# Side-chain swaps in a nanobody against an HPt domain

The target is an HPt domain-containing protein from Gammaproteobacteria, possibly a single domain of it. The binder is a 123-residue nanobody.

Target sequence: MSTTPHLDREILMTLKDVMEGDFMLLVETFINDSSERIRKLHELVPQGDAETIRRAAHSFKGSSSNIGASRLAELCSQIETQALAGNLDVVPQQLTEIEVEFTRVTTLIQEFNSVG

Starting nanobody: DVQLVESGGGLVQPGGSLRLSCVASGFRFSIYAMGWVRQAPGKGLEWVSDIFPGGLTYYADSVKGRFAISRDNAKNTLYLQMNRLKPEDTAVYYCARHSLFGPFYEELNIDIAGQGTQVTVSS

The predicted pose of the binder on its target:
């Protein structure tokens, strides 16, 4: 059981303060970008190119960390580790976990924006 | 079209300082991670530093503690303050736009659109 939070509210509050009017654009762009990254990872797994999967997972980990989606970043790190080891058998299950976590992150960000 | 215009390079003695600037246009600067890469004579591109929209910064080990990256979103400008310069820092320095949240330091996702600015560190 991970102790990593779904959403680091301190990071989001800092981004909101620093970016002011651009914060909503940043959040919307993260959501759209992450959806595309998940789609790409699904495409890559059947191709079996572990290095390309590792790089994609590494990139998604960085993106997730920077917005405060710490658990999503942890899941990406797990794929990165497995891909580095050449173990792609577990990656489809890990992607399913990422999809569930991404949905949760999206919901939490929407709640953060609604409370203001 | 994406345009990145680097400036501020020059000839400097070892131990000296320079401040590079990169003026960006053609995209919403404030939401992109930005960075600096460099190319020494006869060498490939080497990542130097990145800065994220929220202000987080990252540095290559070779420049950590000597270089400071910053951005001014109101002016669409990226900066690199280079202190305690060494002959090994001699290179053409390029401003780079990364993917919105993409990594950076080992994946040069090229929106290097400028001609770069020459930094020469020599006695």
């Amino acid at each position: 059981m991970s102790t990593t939070p779904h959403l680091d509210r301190e990071i989001l509050m800092t981004l909101k303060d620093v970016m002011e009017g651009d914060f909503m654009l940043l959040v919307e762009t993260f959501i759209n970008d992450s959806s595309e990254r998940i789609r790409k990872l699904h495409e890559l797994v059947p191709q079996g190119d572990a290095e390309t999967i590792r790089r994609a997972a590494h990139s998604f980990k960085g993106s997730s960390s920077n917005i405060g989606a710490s658990r999503l970043a942890e899941l990406c790190s797990q794929i990165e580790t497995q891909a580095l080891a050449g173990n792609l058998d577990v990656v489809p299950q890990q992607l399913t976990e990422i999809e569930v976590e991404f949905t949760r992150v999206t919901t939490l960000i929407q709640e953060f924006n609604s409370v203001g | 079209d994406v345009q990145l215009v680097e400036s501020g390079g020059g000839l400097v003695q070892p131990g000296g300082s320079l401040r590079l600037s990169c003026v960006a246009s053609g995209f919403r600067f404030s939401i992109y991670a930005m960075g600096w890469v460099r190319q020494a004579p006869g060498k490939g591109l080497e990542w130097v530093s990145d800065i994220f929209p929220g202000g987080l910064t990252y540095y290559a080990d070779s420049v950590k503690g000597r270089f400071a990256i910053s951005r001014d979103n109101a002016k669409n400008t990226l900066y690199l303050q280079m202190n305690r310069l060494k002959p090994e820092d001699t290179a053409v320095y390029y401003c780079a736009r990364h993917s919105l949240f993409g990594p950076f330091y080992e994946e040069l996702n090229i929106d290097i659109a400028g001609q770069g600015t020459q930094v020469t560190v020599s006695s």

The site lies on the target's helices. It combines nonpolar residues, including Met19, Leu25, Leu26 and Phe30, with polar and charged ones, including Asp22, Thr29, Asp33, Arg37, His58, Ser59, Ser63 and Asn66. Numbering runs sequentially along each chain and follows no antibody scheme. All structures and binding outcomes here are computed, not measured.

## Trial 1. L56N/L100F

In the starting binder, Leu56 grazes target Asn66 and Leu100 rests on target Thr29. With L56N/L100F, the binder is predicted to bind more strongly, and both swaps are kept.

Phe100 covers target Leu26, Thr29, Phe30 and Asp33, and its backbone hydrogen-bonds to target Arg37. Binder Asn56 makes no lasting contact. The broad ring plausibly fills this patch better, although the two swaps are not separated.

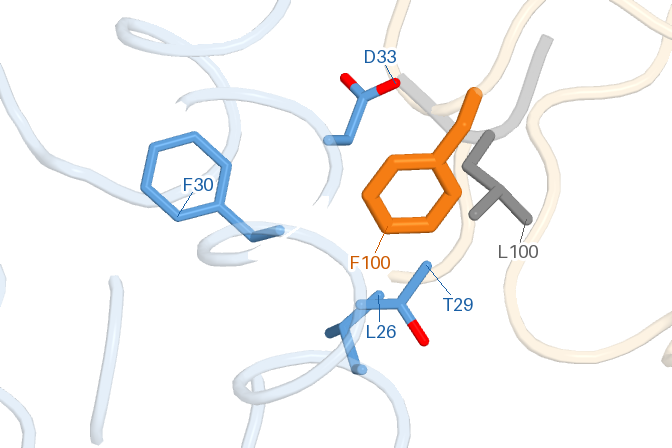
L100F beside target Leu26, Thr29, Phe30 and Asp33, with the old side chain gray, the new one orange and target residues blue. Here and below, any dashes link polar atoms that lie close in one sampled model; the text counts only contacts that most of the models share.

## Trial 2. F101L/F104P

Binder Phe101 touches target Leu26, Phe30, Ser63, Asn66 and Ile67, while binder Phe104 has no stable partner. F101L/F104P leaves the predicted hold tighter than that of the best design so far, and both swaps carry forward.

Leu101 stays against target Leu26 and Ser63, and its backbone hydrogen-bonds to Asn66 and the Ser63 backbone. Binder Pro104 only brushes target Asn66. The smaller leucine may let the loop settle closer, and proline may stiffen it.

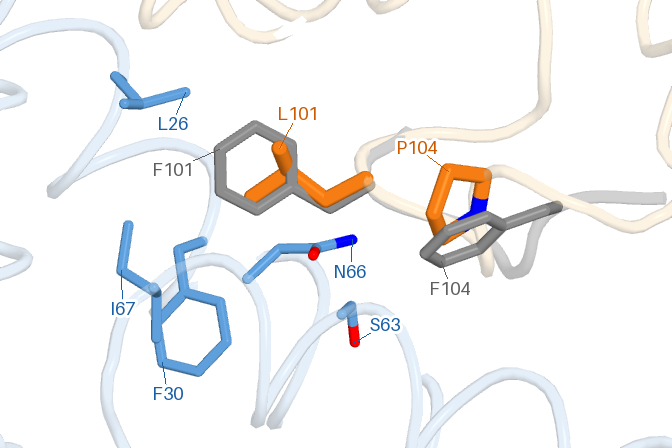
F101L/F104P with target Leu26, Phe30, Ser63, Asn66 and Ile67.

## Trial 3. F100L/L101F

These swaps exchange binder Phe100, on the target patch around Phe30, with binder Leu101, on target Leu26 and Ser63. They likely make a looser binder than the best design so far and are dropped.

Leu100 reaches only target Thr29 and Asp33. Binder Phe101 spreads more widely but lacks the backbone bond to target Ser63. Since the composition is unchanged, the placement of the ring appears to matter.

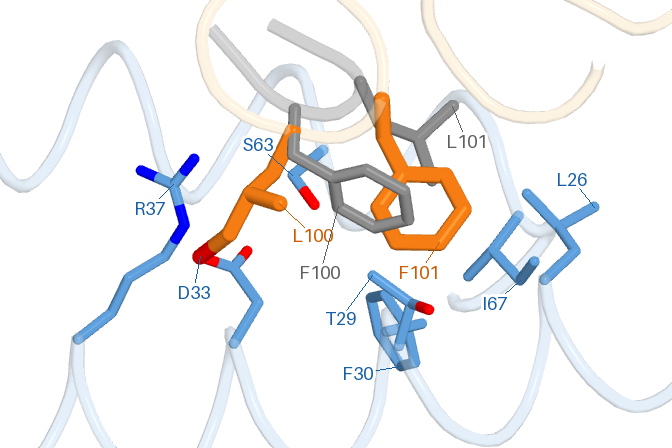
F100L/L101F with target residues including Leu26, Phe30, Arg37 and Ser63.

## Trial 4. N109D

Binder Asn109 has no steady contact with the target. The predicted binding outlook for N109D is positive, and the variant becomes the best design so far.

Asp109 has no steady partner either, but binder Glu107 gains a hydrogen bond to target Ser59. The effect may be indirect, through loop shape or charge.

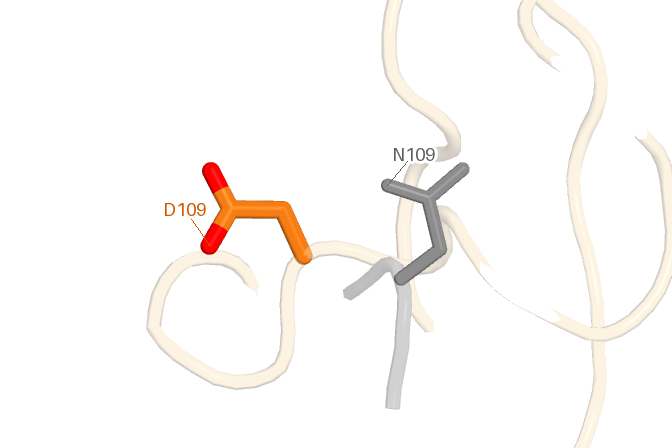
N109D, with the old binder laid onto the new pose and no target residue close enough to draw.

## Trial 5. F100Y/L101V

Binder Phe100 lies on target Leu26, Thr29, Phe30 and Asp33, and binder Leu101 now meets target Leu26, Ser63, Asn66 and Ile67. The F100Y/L101V variant is predicted to bind far more weakly than the best design so far.

Tyr100 retains only target Thr29 and Asp33, and Val101 only target Ser63, so both lose their nonpolar partners. The added hydroxyl may be costly to bury, and valine may be too short.

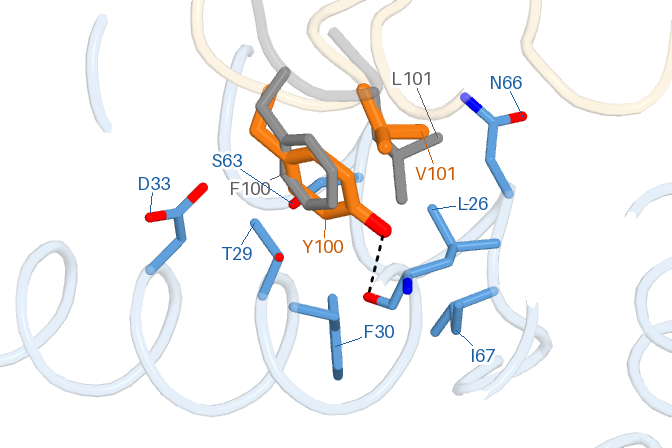
F100Y/L101V with target residues including Leu26, Phe30, Ser63 and Ile67.

## Trial 6. R28L/F100L

Binder Arg28 leans on target Leu25, and binder Phe100 covers the patch around target Phe30. R28L/F100L leaves the modelled hold looser, so the best design so far stands.

Leu28 loses steady contact with the target. Leu100 keeps the ring's packing partners, but its backbone bonds to target Ser63 instead of Arg37. Either the lost arginine contact or a less complete fit by leucine could explain the decline.

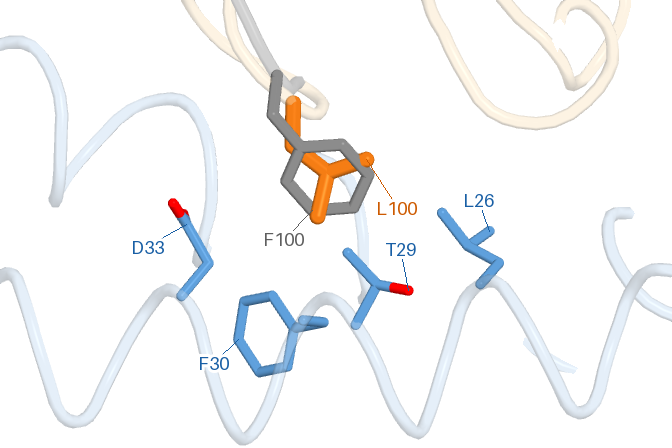
F100L with target Leu26, Thr29, Phe30 and Asp33.

## Trial 7. P103A

Binder Pro103 sits against target Ser59. P103A is expected to make a looser binder than the best design so far, which stays unchanged.

Ala103 shifts to target His58. The bond from binder Glu107 to target Ser59 disappears, as does the packing of binder Ser30 against target Asp22. In this loop sequence, proline may help position its neighbors.

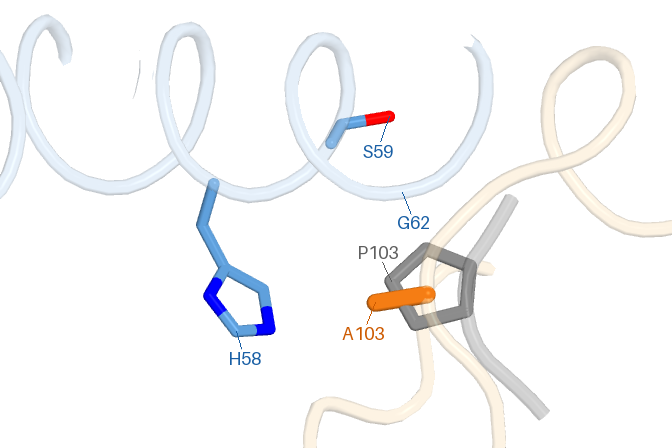
P103A with target His58, Ser59 and Gly62.

## Trial 8. G54E/N56L/G102F

Binder Gly54 skims target Thr14, Leu15 and Val18, binder Asn56 has no stable partner, and the backbone of binder Gly102 bonds to target Asn66. The predicted outlook for G54E/N56L/G102F is strongly negative against the best design so far.

Glu54 meets target Val18 and Phe102 meets target Gly62, while binder Leu56 remains free. Binder Phe52 leaves target Asn66, and binder Phe100 loses its bond to target Arg37. Bulky replacements for the glycines may displace the loops.

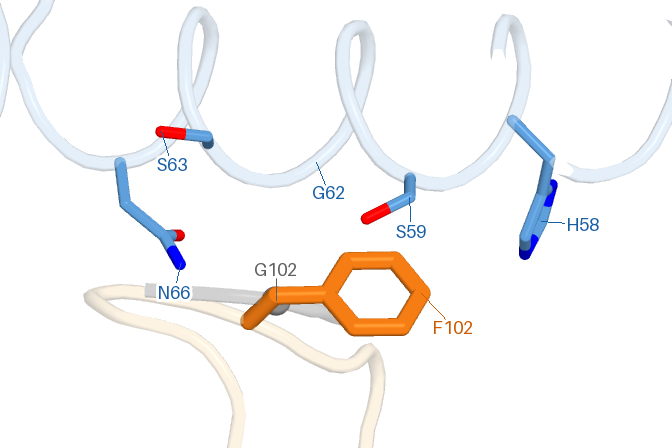
G102F with target His58, Ser59, Gly62, Ser63 and Asn66.

## Trial 9. I31L/G54R

Binder Ile31 nestles among target Met19, Leu25, Leu26 and Thr29, while binder Gly54 lightly touches the helix around target Leu15. With I31L/G54R, computed binding is far weaker than for the best design so far.

Leu31 keeps only target Leu25 and Leu26. Arg54 reaches target Ile11, Thr14 and Leu15, but binder Pro53 loses target Met19. New contacts at the edge apparently fail to compensate for poorer nonpolar packing.

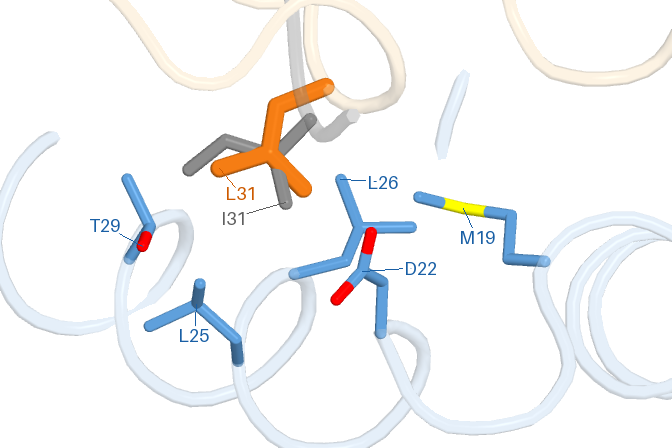
I31L with target Met19, Asp22, Leu25, Leu26 and Thr29.

## Trial 10. P103A/Y105G

Binder Pro103 contacts target Ser59, whereas binder Tyr105 has no lasting contact. P103A/Y105G leaves the predicted hold tighter, giving a new best design so far.

Ala103 again meets target His58, and binder Gly105 stays free. Binder Arg28 gains a salt bridge to target Asp22, and the binder's Gly102 backbone bonds to target Ser63, although binder Leu101 loses target Leu26 and Asn66. Because P103A alone is unfavorable, Y105G makes the difference here, perhaps by letting the loop bend around the alanine.

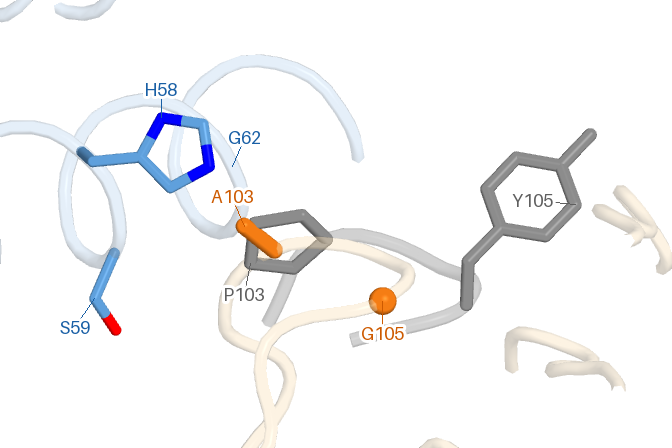
P103A/Y105G with target His58, Ser59 and Gly62.

## Trial 11. S30D/F52Y/P53Y

In the binder, Ser30 hydrogen-bonds to target Asp22, Phe52 rests on target Asn66, and Pro53 fits against target Met19 and Leu26. S30D/F52Y/P53Y is predicted to make a far looser binder than the best design so far.

The variant cannot be placed reliably, so its contacts are unknown. Repulsion between binder Asp30 and target Asp22 is one possible cause, and crowding by the tyrosines is another.

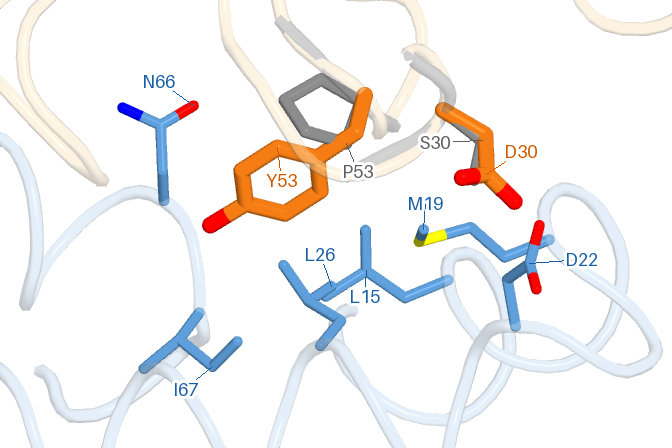
S30D/P53Y laid onto the earlier design's pose, with target residues including Met19, Asp22 and Leu26.

## Trial 12. R28Y/I31T/L101M

Binder Arg28 pairs with target Asp22, binder Ile31 touches target Met19, Leu25, Leu26 and Thr29, and binder Leu101 meets target Ser63. The computed outlook for R28Y/I31T/L101M is strongly negative against the best design so far.

Tyr28 touches target Leu25 but cannot form the salt bridge. Thr31 hydrogen-bonds to target Thr29 but loses Met19, and Met101 moves to target Asn66. The new hydrogen bonds seem insufficient to replace the charge pair and nonpolar fit.

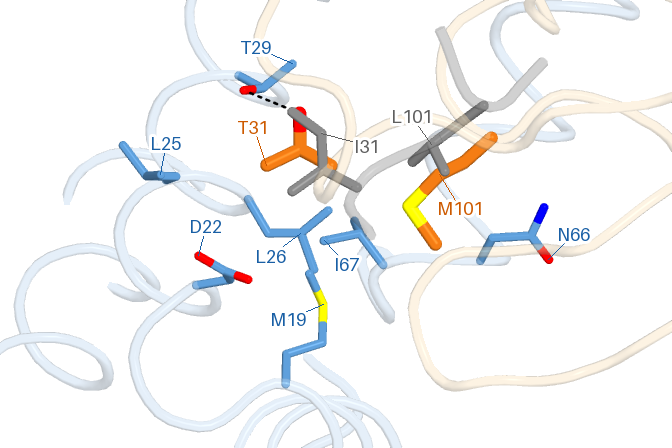
I31T/L101M with target residues including Met19, Leu26, Thr29 and Asn66.

## Trial 13. A33Q/E107D/L108G

Binder Ala33 and Glu107 have no steady target partners at this stage, while binder Leu108 lies against target Arg55. The A33Q/E107D/L108G variant is predicted to bind more strongly than the best design so far, and all three swaps are kept.

None of the new residues holds a target contact. The backbone of binder Leu101 gains a bond to target Arg37, while binder Gly102 and Asp109 lose theirs to target Ser63 and Ser59, respectively. These contacts do not clearly explain the gain.

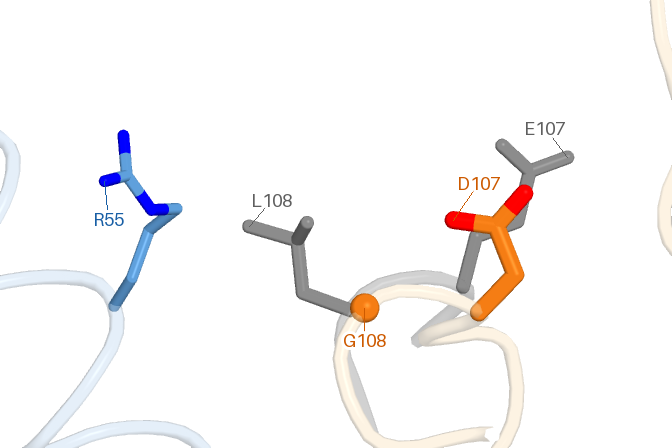
E107D/L108G with target Arg55.

## Trial 14. F100D/A103V

Binder Phe100 covers target Leu26, Thr29, Phe30 and Asp33, and binder Ala103 touches target His58. F100D/A103V leaves the modelled hold far looser than that of the best design so far.

Asp100 places a negative charge beside target Asp33, and Val103 moves to target Ser59. Repulsion and lost ring packing are likely causes, though valine may contribute.

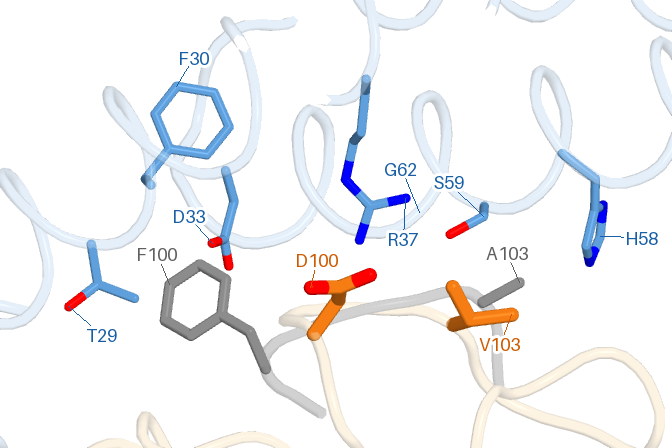
F100D/A103V with target residues including Phe30, Asp33, His58 and Ser59.

## Trial 15. A103I

This swap changes only binder Ala103, next to target His58. A103I is expected to make a far looser binder than the best design so far.

Ile103 touches both target His58 and Gly62, while binder Arg28 stops packing against target Asp22. The larger, branched side chain may wedge the loop outward and shift the binder.

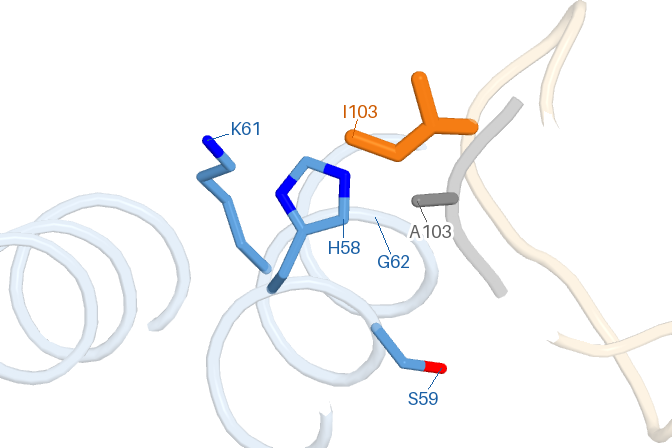
A103I with target His58, Ser59, Lys61 and Gly62.

## Trial 16. F52L/L101V/G102Q

Binder Phe52 rests on target Asn66, and binder Leu101 touches target Ser63 and bonds through its backbone to Arg37. Binder Gly102 skims the surface around target Gly62. The predicted outlook for F52L/L101V/G102Q is strongly negative against the best design so far.

Leu52 keeps target Asn66. Val101 trades its backbone bond to target Arg37 for one to Ser63, and Gln102 bonds to target Ser59 and Asn66. Despite these bonds, the loop may fit less well without leucine and glycine, although no swap is isolated.

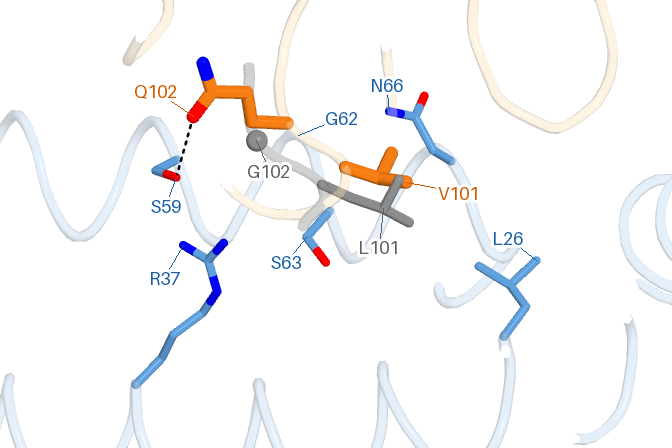
L101V/G102Q with target residues including Arg37, Ser59, Ser63 and Asn66.

## The final design

The overall best design comes from trial 13 and carries A33Q/L56N/L100F/F101L/P103A/F104P/Y105G/E107D/L108G/N109D. It is predicted to bind far better than the start, with a confidently modelled interface.

Final sequence: DVQLVESGGGLVQPGGSLRLSCVASGFRFSIYQMGWVRQAPGKGLEWVSDIFPGGNTYYADSVKGRFAISRDNAKNTLYLQMNRLKPEDTAVYYCARHSFLGAPGEDGDIDIAGQGTQVTVSS

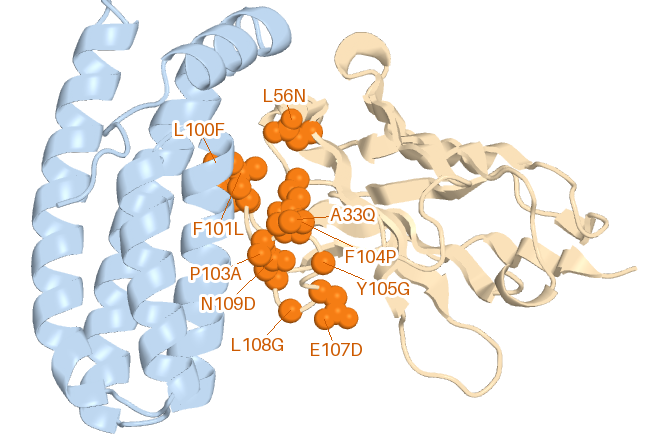
The final complex, with the target pale blue, the binder pale orange and side chains that differ from the start as orange spheres.

## What this target wants from a binder

The predictions favor a nonpolar core, with binder Phe100 on target Leu26, Thr29, Phe30 and Asp33, and binder Ile31 and Pro53 around target Met19 and Leu26. At the edges, the binder's positive Arg28 and hydrogen-bonding Ser30 engage target Asp22, while its Phe52 covers target Asn66.

In the binder's long loop, they favor leucine at 101, glycine at 102, and a small alanine at 103 when paired with glycine at 105. Several retained swaps make no steady target contact, which suggests that loop shape also matters.

The predictions disfavor a bulky, branched residue at binder position 103. On the less direct evidence of combined swaps, they also disfavor acidic residues facing target Asp22 or Asp33 and, in the binder, tyrosine or leucine at 100, valine at 101, loss of Arg28 or Ile31, and large replacements for Gly54 or Gly102.